# Designing a minibinder against a Trichoplax CARD domain-containing protein

The target is a CARD domain-containing protein from Trichoplax.

Target sequence: MVLSKYITDIIDKEYPQILSDVPLVDIVFDLRSIGLISDDEVDKLKDGCQSNKERIFHFIKILKSRSDDNYFQFCCILKDSQVTHIQDLGRKLEIEANASRNERDNLTSRNQATSSRTKASKSNI

Starting binder: MSEEERERVRRLRRRVRRLIRYILSKVKGRRRRRIRRRIRRLLRKYGNADSVQGFHQLIRELREIADRI

In silico complex, binder last:
């Protein structure tokens, strides 16, 4: 409910890469500093999980309960990583969300779209 | 320097400020004064270069402080 469906779809689609690349223990304090997670959630993610897989499962539930702004802030945290493939993941997640948002905005505007089109015709055999 | 790298420096600077605010919010009194002094020293050592590498070193140090408190 809190997170837009088009973003939850991206998270679900990219879940294997998020699980592989996101080093939650390294970024829990960054996530706390922007208010995405609470102090109790810092403790859980830092010390209360047996594996990074468990941390990611728990974190994704938290992320889906937050705002779209929090999602983009999470993308920025990843983009600011020292590790190139984590930077790339953050950029990818942001680009996909922006593209999906723009596509929806464009569909709404395009219902009123100009009728003018450059005519092109081809024949093949 | 690319525009993307310039943006990254701006984001890292904001993250440093947020981490400092978080750390200082968790400590009080004499401990806060000691930690603030340590942070000020780290800012002087790593923050003045206004570079990606400097901010990463600073974030690493701030993360270590946060983990101990």

All structures and outcomes here come from computational prediction rather than measurement, so real binding may differ.

## Trial 1: H56->Y/D67->W

Q: On the binder's third helix, H56 rests against target S81 and Q82, while D67 touches target F29 and forms a salt bridge with target K46. What does H56->Y/D67->W do?

A: Predicted binding is much stronger, and this design becomes the current lead. Y56 hydrogen-bonds to the backbone of target D80 and S81, and W67 covers target V25, V28, F29 and K46. Either larger ring could help by burying more surface.

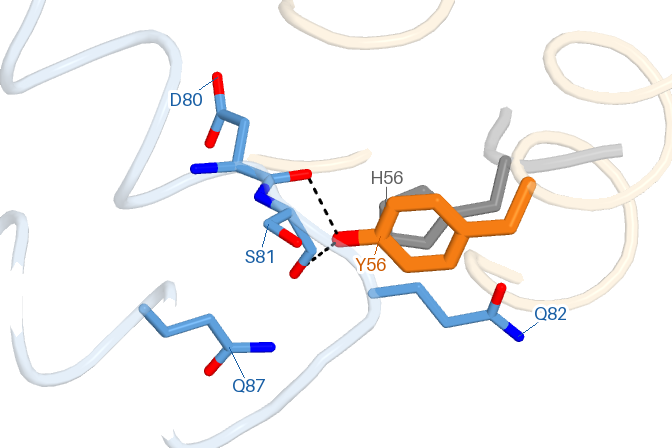
H56->Y beside target D80, S81 and Q82, with the old side chain gray, the new one orange and target residues blue. These views use one predicted model apiece and draw its polar contacts as dashes; a bond that most other predictions lack is treated as absent in the text.

## Trial 2: R10->A/D50->G/W67->E

Q: Binder R10, on the first helix, and D50, in a loop, make no lasting target contact, whereas W67 covers the patch around target F29. How does R10->A/D50->G/W67->E fare?

A: The modelled interface deteriorates, so the changes are dropped. E67 touches target F29 and pairs with K46 but gives up V25 and V28. That lost packing need not be the cause, since the other changes could affect the binder's fold.

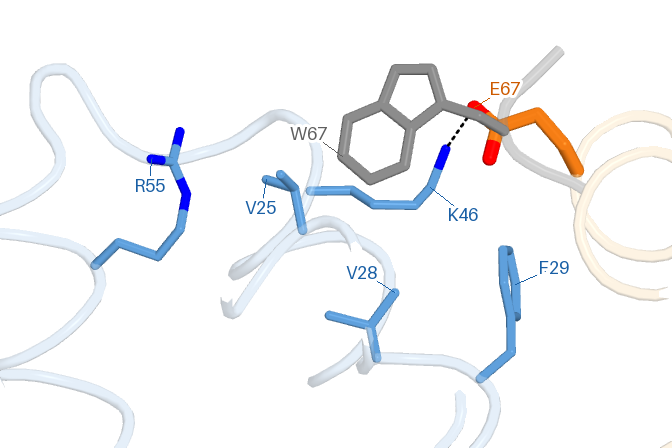
W67->E with target V25, V28, F29 and K46.

## Trial 3: R8->H/A66->V

Q: Binder R8, on the first helix, hydrogen-bonds to the backbone of target K79, and A66, on the third, touches target F29. What follows from R8->H/A66->V?

A: The variant is far inferior by the score and is set aside. It cannot be placed reliably on the target. Histidine may lack the reach and charge of arginine, though valine, a poor helix former, could contribute.

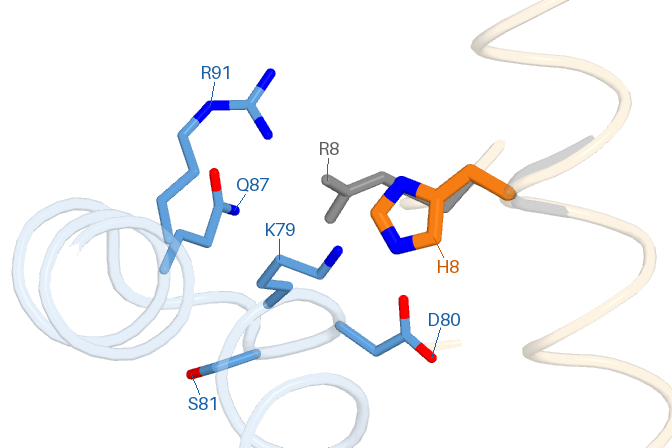
R8->H near target K79, D80, S81 and R91.

## Trial 4: I23->V/K45->E

Q: Neither I23 on the binder's first helix nor K45 on its second consistently touches the target. Does I23->V/K45->E matter?

A: The modelled interaction gets stronger, and both changes join the current lead. The new residues also stay off the target, although binder L19 gains contact with target D30. The contacts offer no clear explanation.

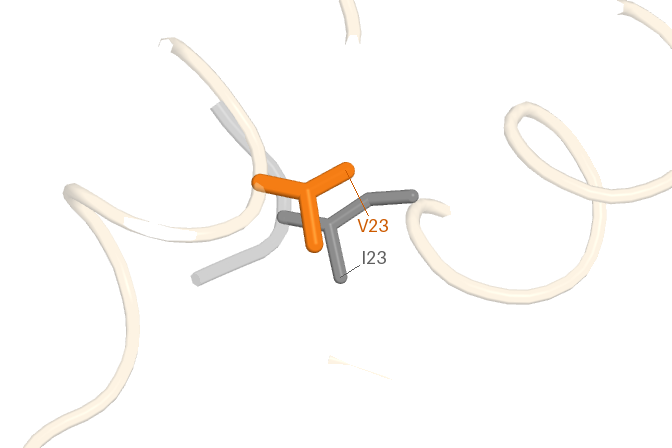
I23->V, with no target residue near enough to draw.

## Trial 5: R8->K/R11->D/Y56->Q

Q: Binder R8 and Y56 hydrogen-bond to the target backbone between K79 and S81, and binder R11 forms a salt bridge with target D80. What about R8->K/R11->D/Y56->Q?

A: Predicted binding is much weaker, and the current lead stands. No dependable arrangement of the complex emerges. Aspartate probably repels target D80, and the other replacements may lose the backbone bonds.

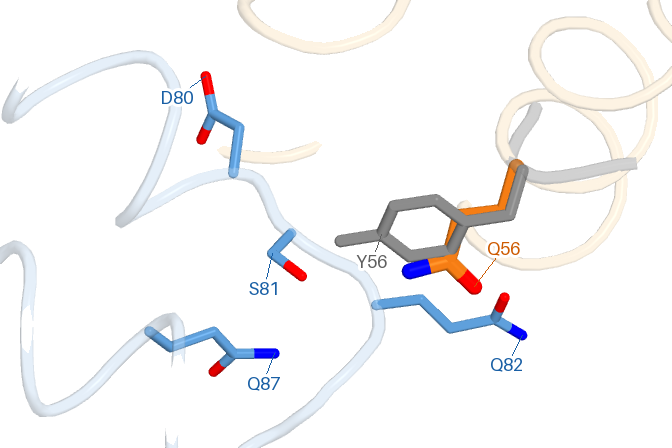
Y56->Q overlaid on the earlier design's pose, by target D80, S81 and Q82.

## Trial 6: R11->Q/L12->W

Q: First-helix neighbours R11 and L12 both lean on target D80. What happens with R11->Q/L12->W?

A: This is expected to be a far weaker binder and is not kept. Its position on the target is uncertain. Glutamine cannot supply the salt bridge, and tryptophan may crowd the space leucine fills.

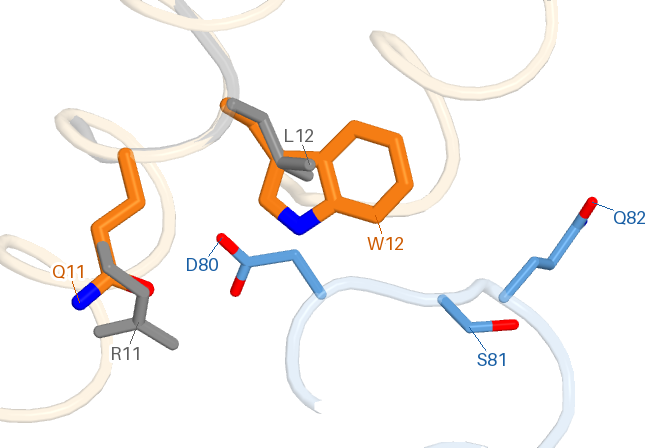
R11->Q/L12->W superimposed on the earlier pose, with target D80, S81 and Q82.

## Trial 7: L12->Q/R15->N

Q: Binder L12 touches target D80, and binder R15, a helical turn along, pairs with target D30. Where does L12->Q/R15->N take the design?

A: The modelled interface deteriorates sharply, and both changes are discarded. Q12 only grazes target D80, and N15 only brushes target S33 and I34. A short, neutral asparagine seems a poor substitute for arginine on this acidic surface.

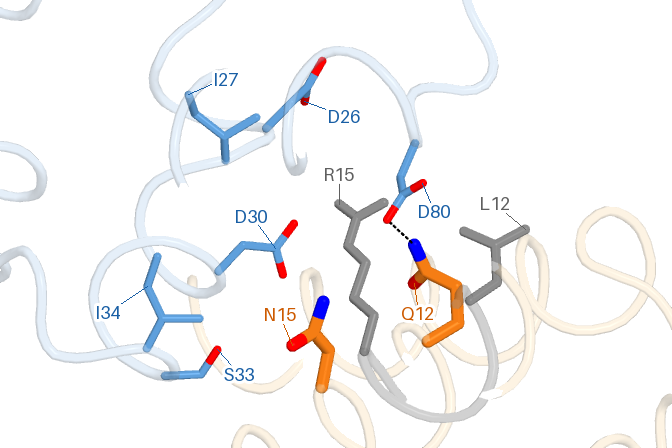
L12->Q/R15->N with target D30, S33, I34 and D80.

## Trial 8: L19->R/Y22->F

Q: Further along the first helix, L19 lies against target F29 and D30, and binder Y22 against target F29 and R32. What comes of L19->R/Y22->F?

A: The modelled interaction gets much weaker, leaving the current lead in place. The prediction settles on no trustworthy binding mode. Arginine may fit poorly beside target F29, and losing the tyrosine hydroxyl could also matter.

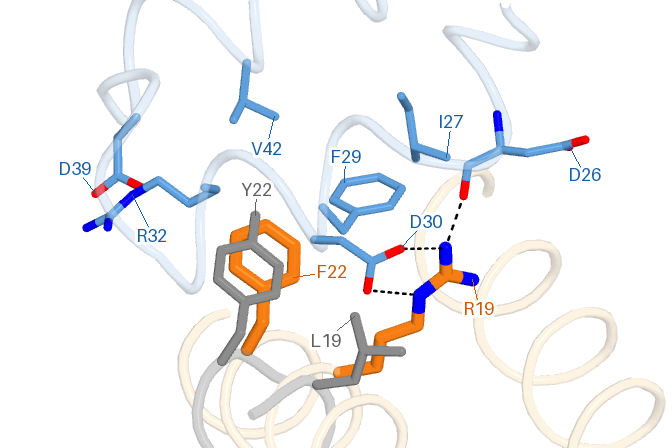
L19->R/Y22->F near target F29, D30, R32 and D39.

## Trial 9: Y56->K/A66->L/W67->E

Q: Binder Y56 bonds to the backbone of target D80 and S81, while binder A66 and W67 meet target F29. How does Y56->K/A66->L/W67->E compare?

A: It is far inferior by the score and goes no further. The binder shifts, with L66 on target F29 and E67 paired with target K46, but K56 scarcely reaches target Q82. Losing the tyrosine's packing and hydrogen bonds is a likely cause.

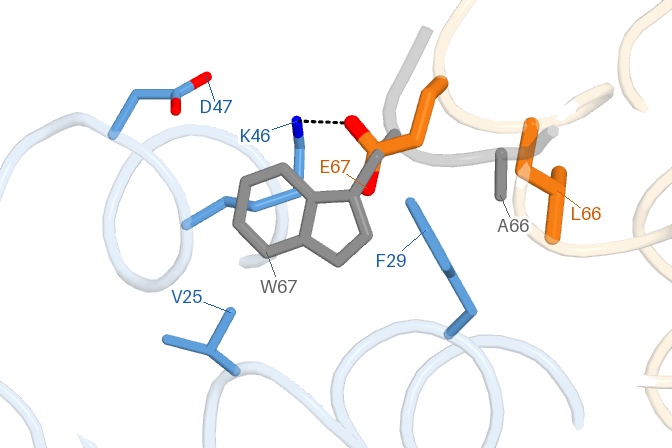
A66->L/W67->E beside target V25, F29 and K46.

## Trial 10: Y22->W/R63->E/A66->D

Q: Binder Y22, R63 and A66 all touch target F29, and R63 also forms a salt bridge with target D26. What is the effect of Y22->W/R63->E/A66->D?

A: Predicted binding is far weaker, so nothing carries forward. The binder finds no well-defined placement. The new acids probably repel target D26 and D30 and suit the F29 ring poorly, while tryptophan may be too bulky.

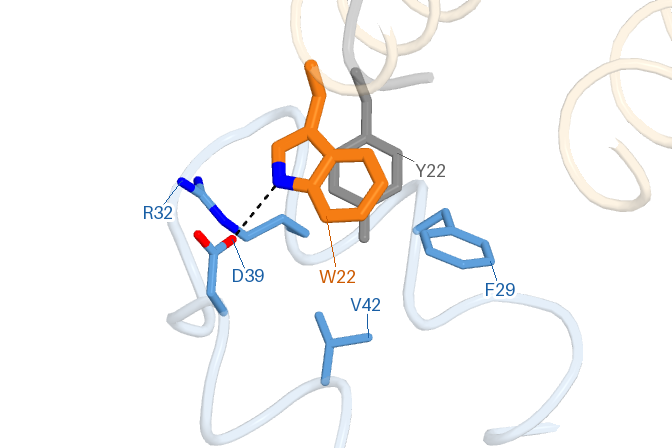
Y22->W with target F29, R32, D39 and V42.

## Trial 11: R8->K/R11->K/Y22->T

Q: Binder R8 and R11 hold the region around target D80, and binder Y22 rests on target F29 and R32. What does R8->K/R11->K/Y22->T bring?

A: A much weaker binder is expected, and the current lead stays. The complex cannot be modelled with confidence. Lysine preserves charge, so arginine's reach and branched hydrogen-bonding group may matter, but the missing ring at 22 could equally be responsible.

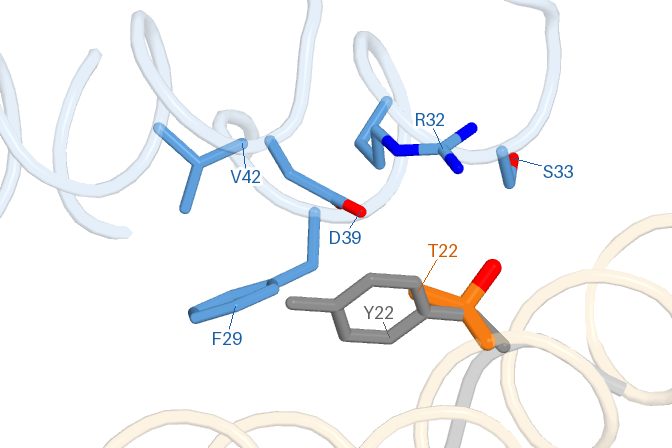
Y22->T near target F29, R32, S33 and D39.

## Trial 12: L19->I/K26->R

Q: Binder L19 contacts target F29 and D30, and K26, on the same binder helix, pairs with target D39. How does L19->I/K26->R turn out?

A: The modelled interface deteriorates greatly, and neither change is kept. I19 retains target F29 but loses D30, while R26 switches to target D43. Isoleucine branches closer to the backbone than leucine, which may spoil the fit.

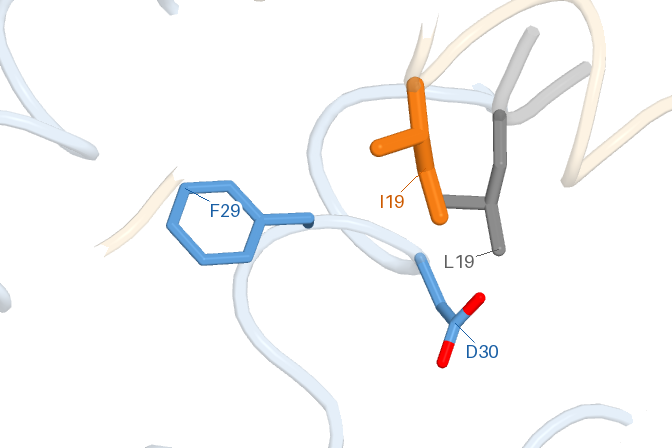
L19->I against target F29 and D30.

## Trial 13: L12->V/R18->Y

Q: On the first helix, L12 touches target D80, and binder R18 lies against target S33 and I34. What results from L12->V/R18->Y?

A: The modelled interaction gets far weaker, and the variant is dropped. Y18 reaches target F29, R32 and S33 and hydrogen-bonds to D39, but the binder shifts, V12 loses touch and R8 loses its backbone bonds. The new contacts apparently fail to offset those losses.

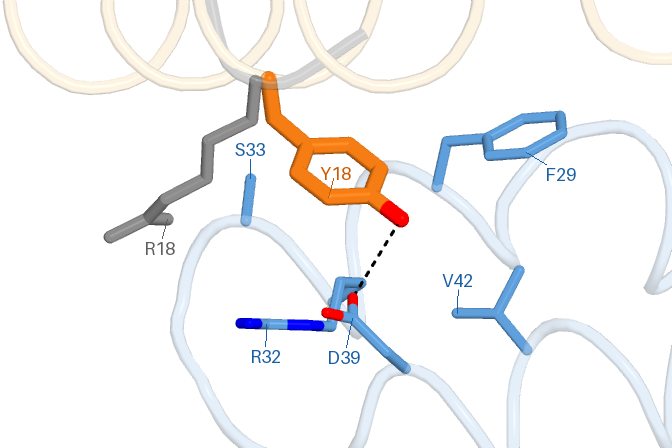
R18->Y by target F29, R32, S33 and D39, with the old binder overlaid on the new pose.

## Trial 14: R18->N/W67->E

Q: In the current lead, R18 meets target S33 and I34, and W67 covers target V25, F29 and K46. What does R18->N/W67->E do?

A: Predicted binding is stronger, and both changes are adopted. N18 keeps target S33, and E67 touches target F29 and forms a salt bridge with K46. Binder R8 and R15 gain salt bridges to target D80, which may explain the gain. Since W67->E also appears in trials 2 and 9, the accompanying changes seem to decide the result.

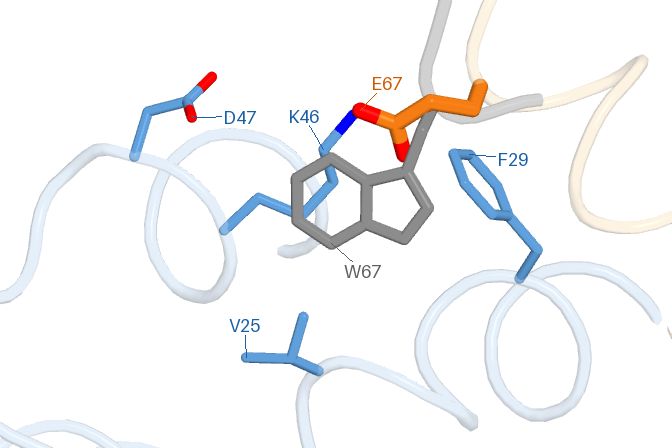
W67->E with target V25, F29, K46 and D47.

## Trial 15: R17->M/R63->H/A66->L

Q: Binder R17, on the first helix, has no stable target contact. R63 bonds to the backbone of target D26 and pairs with D30, and binder A66 touches target F29. How does R17->M/R63->H/A66->L fare?

A: The modelled interface improves, making this the current lead. H63 and L66 both sit against target F29, H63 hydrogen-bonds to target D30, and M17 stays off the target. Fuller burial of F29 may outweigh the salt bridges that binder R15, K26 and R63 lose, though no single change can be credited.

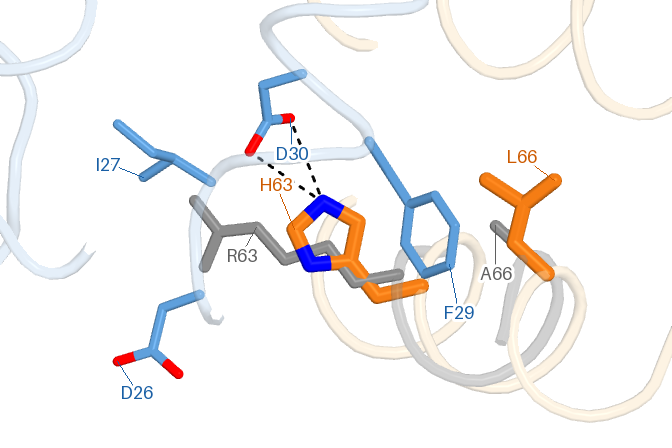
R63->H/A66->L beside target D26, F29 and D30.

## Trial 16: K26->R/S51->T/F55->Y

Q: Binder K26 now only skims target D39, while loop residue S51 and third-helix F55 have no regular target partner. What follows from K26->R/S51->T/F55->Y?

A: Predicted binding is about the same, so the current lead is retained. None of the new residues holds a target contact. Tolerance of R26 here hints that L19->I is the costly change in trial 12, although the backgrounds differ.

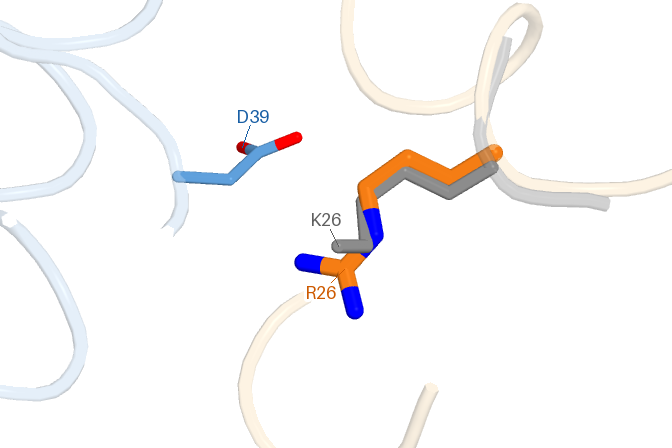
K26->R near target D39.

## Trial 17: D50->G/Q57->M

Q: Binder D50, in a loop, and Q57, on the third helix, lack persistent target contacts. Does D50->G/Q57->M make a difference?

A: The design is roughly level by the score, and the changes are not taken up. Neither new residue engages the target, which probably explains the tie. Binder R15 trades its salt bridge with target D80 for one with D30.

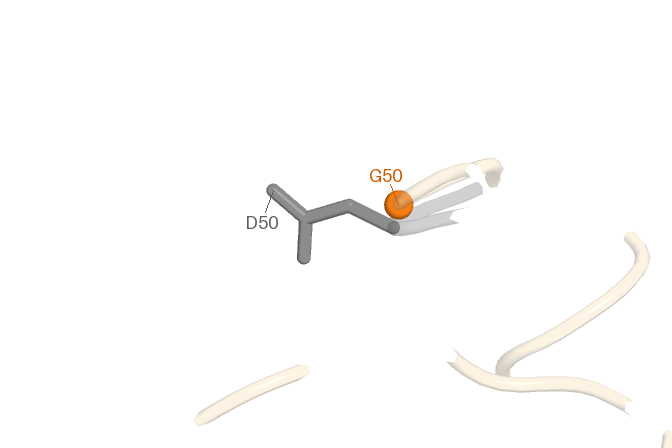
D50->G, with no target residue within drawing range.

## Trial 18: R15->Y/L19->N

Q: Binder R15 touches target D30 and I77 and pairs with D80, while binder L19 rests on target F29 and S33. What happens with R15->Y/L19->N?

A: This is expected to be a much weaker binder and is rejected. Its docking is unreliable. Removing a positive charge between target acids and a nonpolar side chain beside target F29 plausibly undermines the middle of the interface.

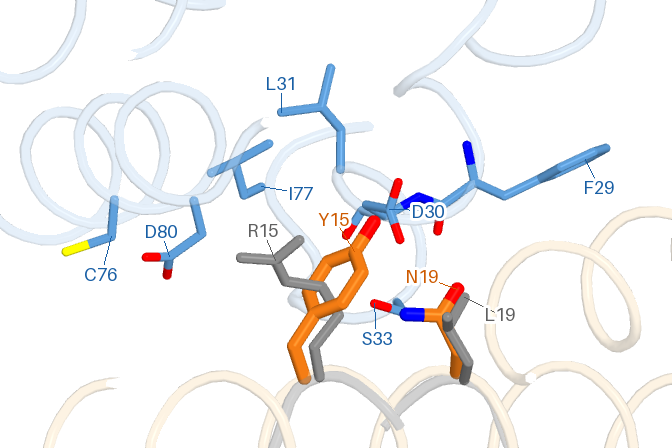
R15->Y/L19->N placed on the earlier pose, among target F29, D30, S33, I77 and D80.

## Trial 19: R8->E/L19->R/K26->E

Q: Binder R8 bonds to target D80 and S81, binder L19 meets target F29 and S33, and binder K26 grazes target D39. What comes of R8->E/L19->R/K26->E?

A: The modelled interaction gets much weaker, and the current lead holds. No convincing bound arrangement appears. The glutamates probably repel target D80 and D39, and arginine at 19 may again disturb nonpolar packing.

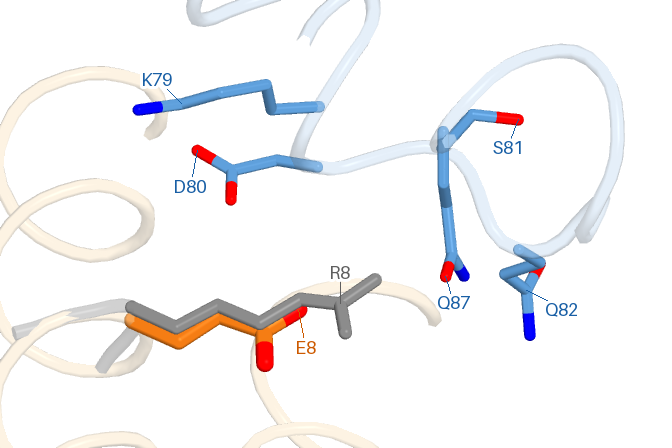
R8->E overlaid on the earlier pose, near target K79, D80 and S81.

## The best design and what the predictions favor

The best design comes from trial 15, and its predicted binding is much stronger than the starting binder's, with a confidently modelled interface. Relative to the start, it carries R17->M/R18->N/I23->V/K45->E/H56->Y/R63->H/A66->L/D67->E.

Final binder: MSEEERERVRRLRRRVMNLIRYVLSKVKGRRRRRIRRRIRRLLREYGNADSVQGFYQLIRELHEILERI

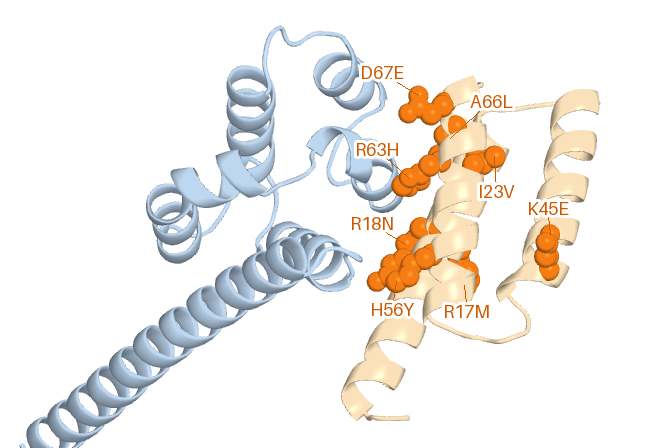
The whole final complex, with the target pale blue, the binder pale orange and side chains that differ from the start as orange spheres.

Around target D80, the predictions favor long, positive side chains and hydrogen-bond donors. Binder arginines at 8, 11 and 15 pair with that acid, L12 rests against it, and Y56 bonds to its backbone. Around target F29, they favor leucines at binder positions 19 and 66, bordered by residues that combine packing with a polar bond: Y22 to target D39, H63 to target D30 and E67 to target K46. A small, polar N18 fits beside target S33.

The predictions argue against acids at binder positions 8, 11, 63 and 66, replacing the three arginines or Y56, exchanging L12, L19 or Y22 even for similar residues, and tyrosine at 18. Because every trial combines changes, these preferences are inferences from groups of substitutions.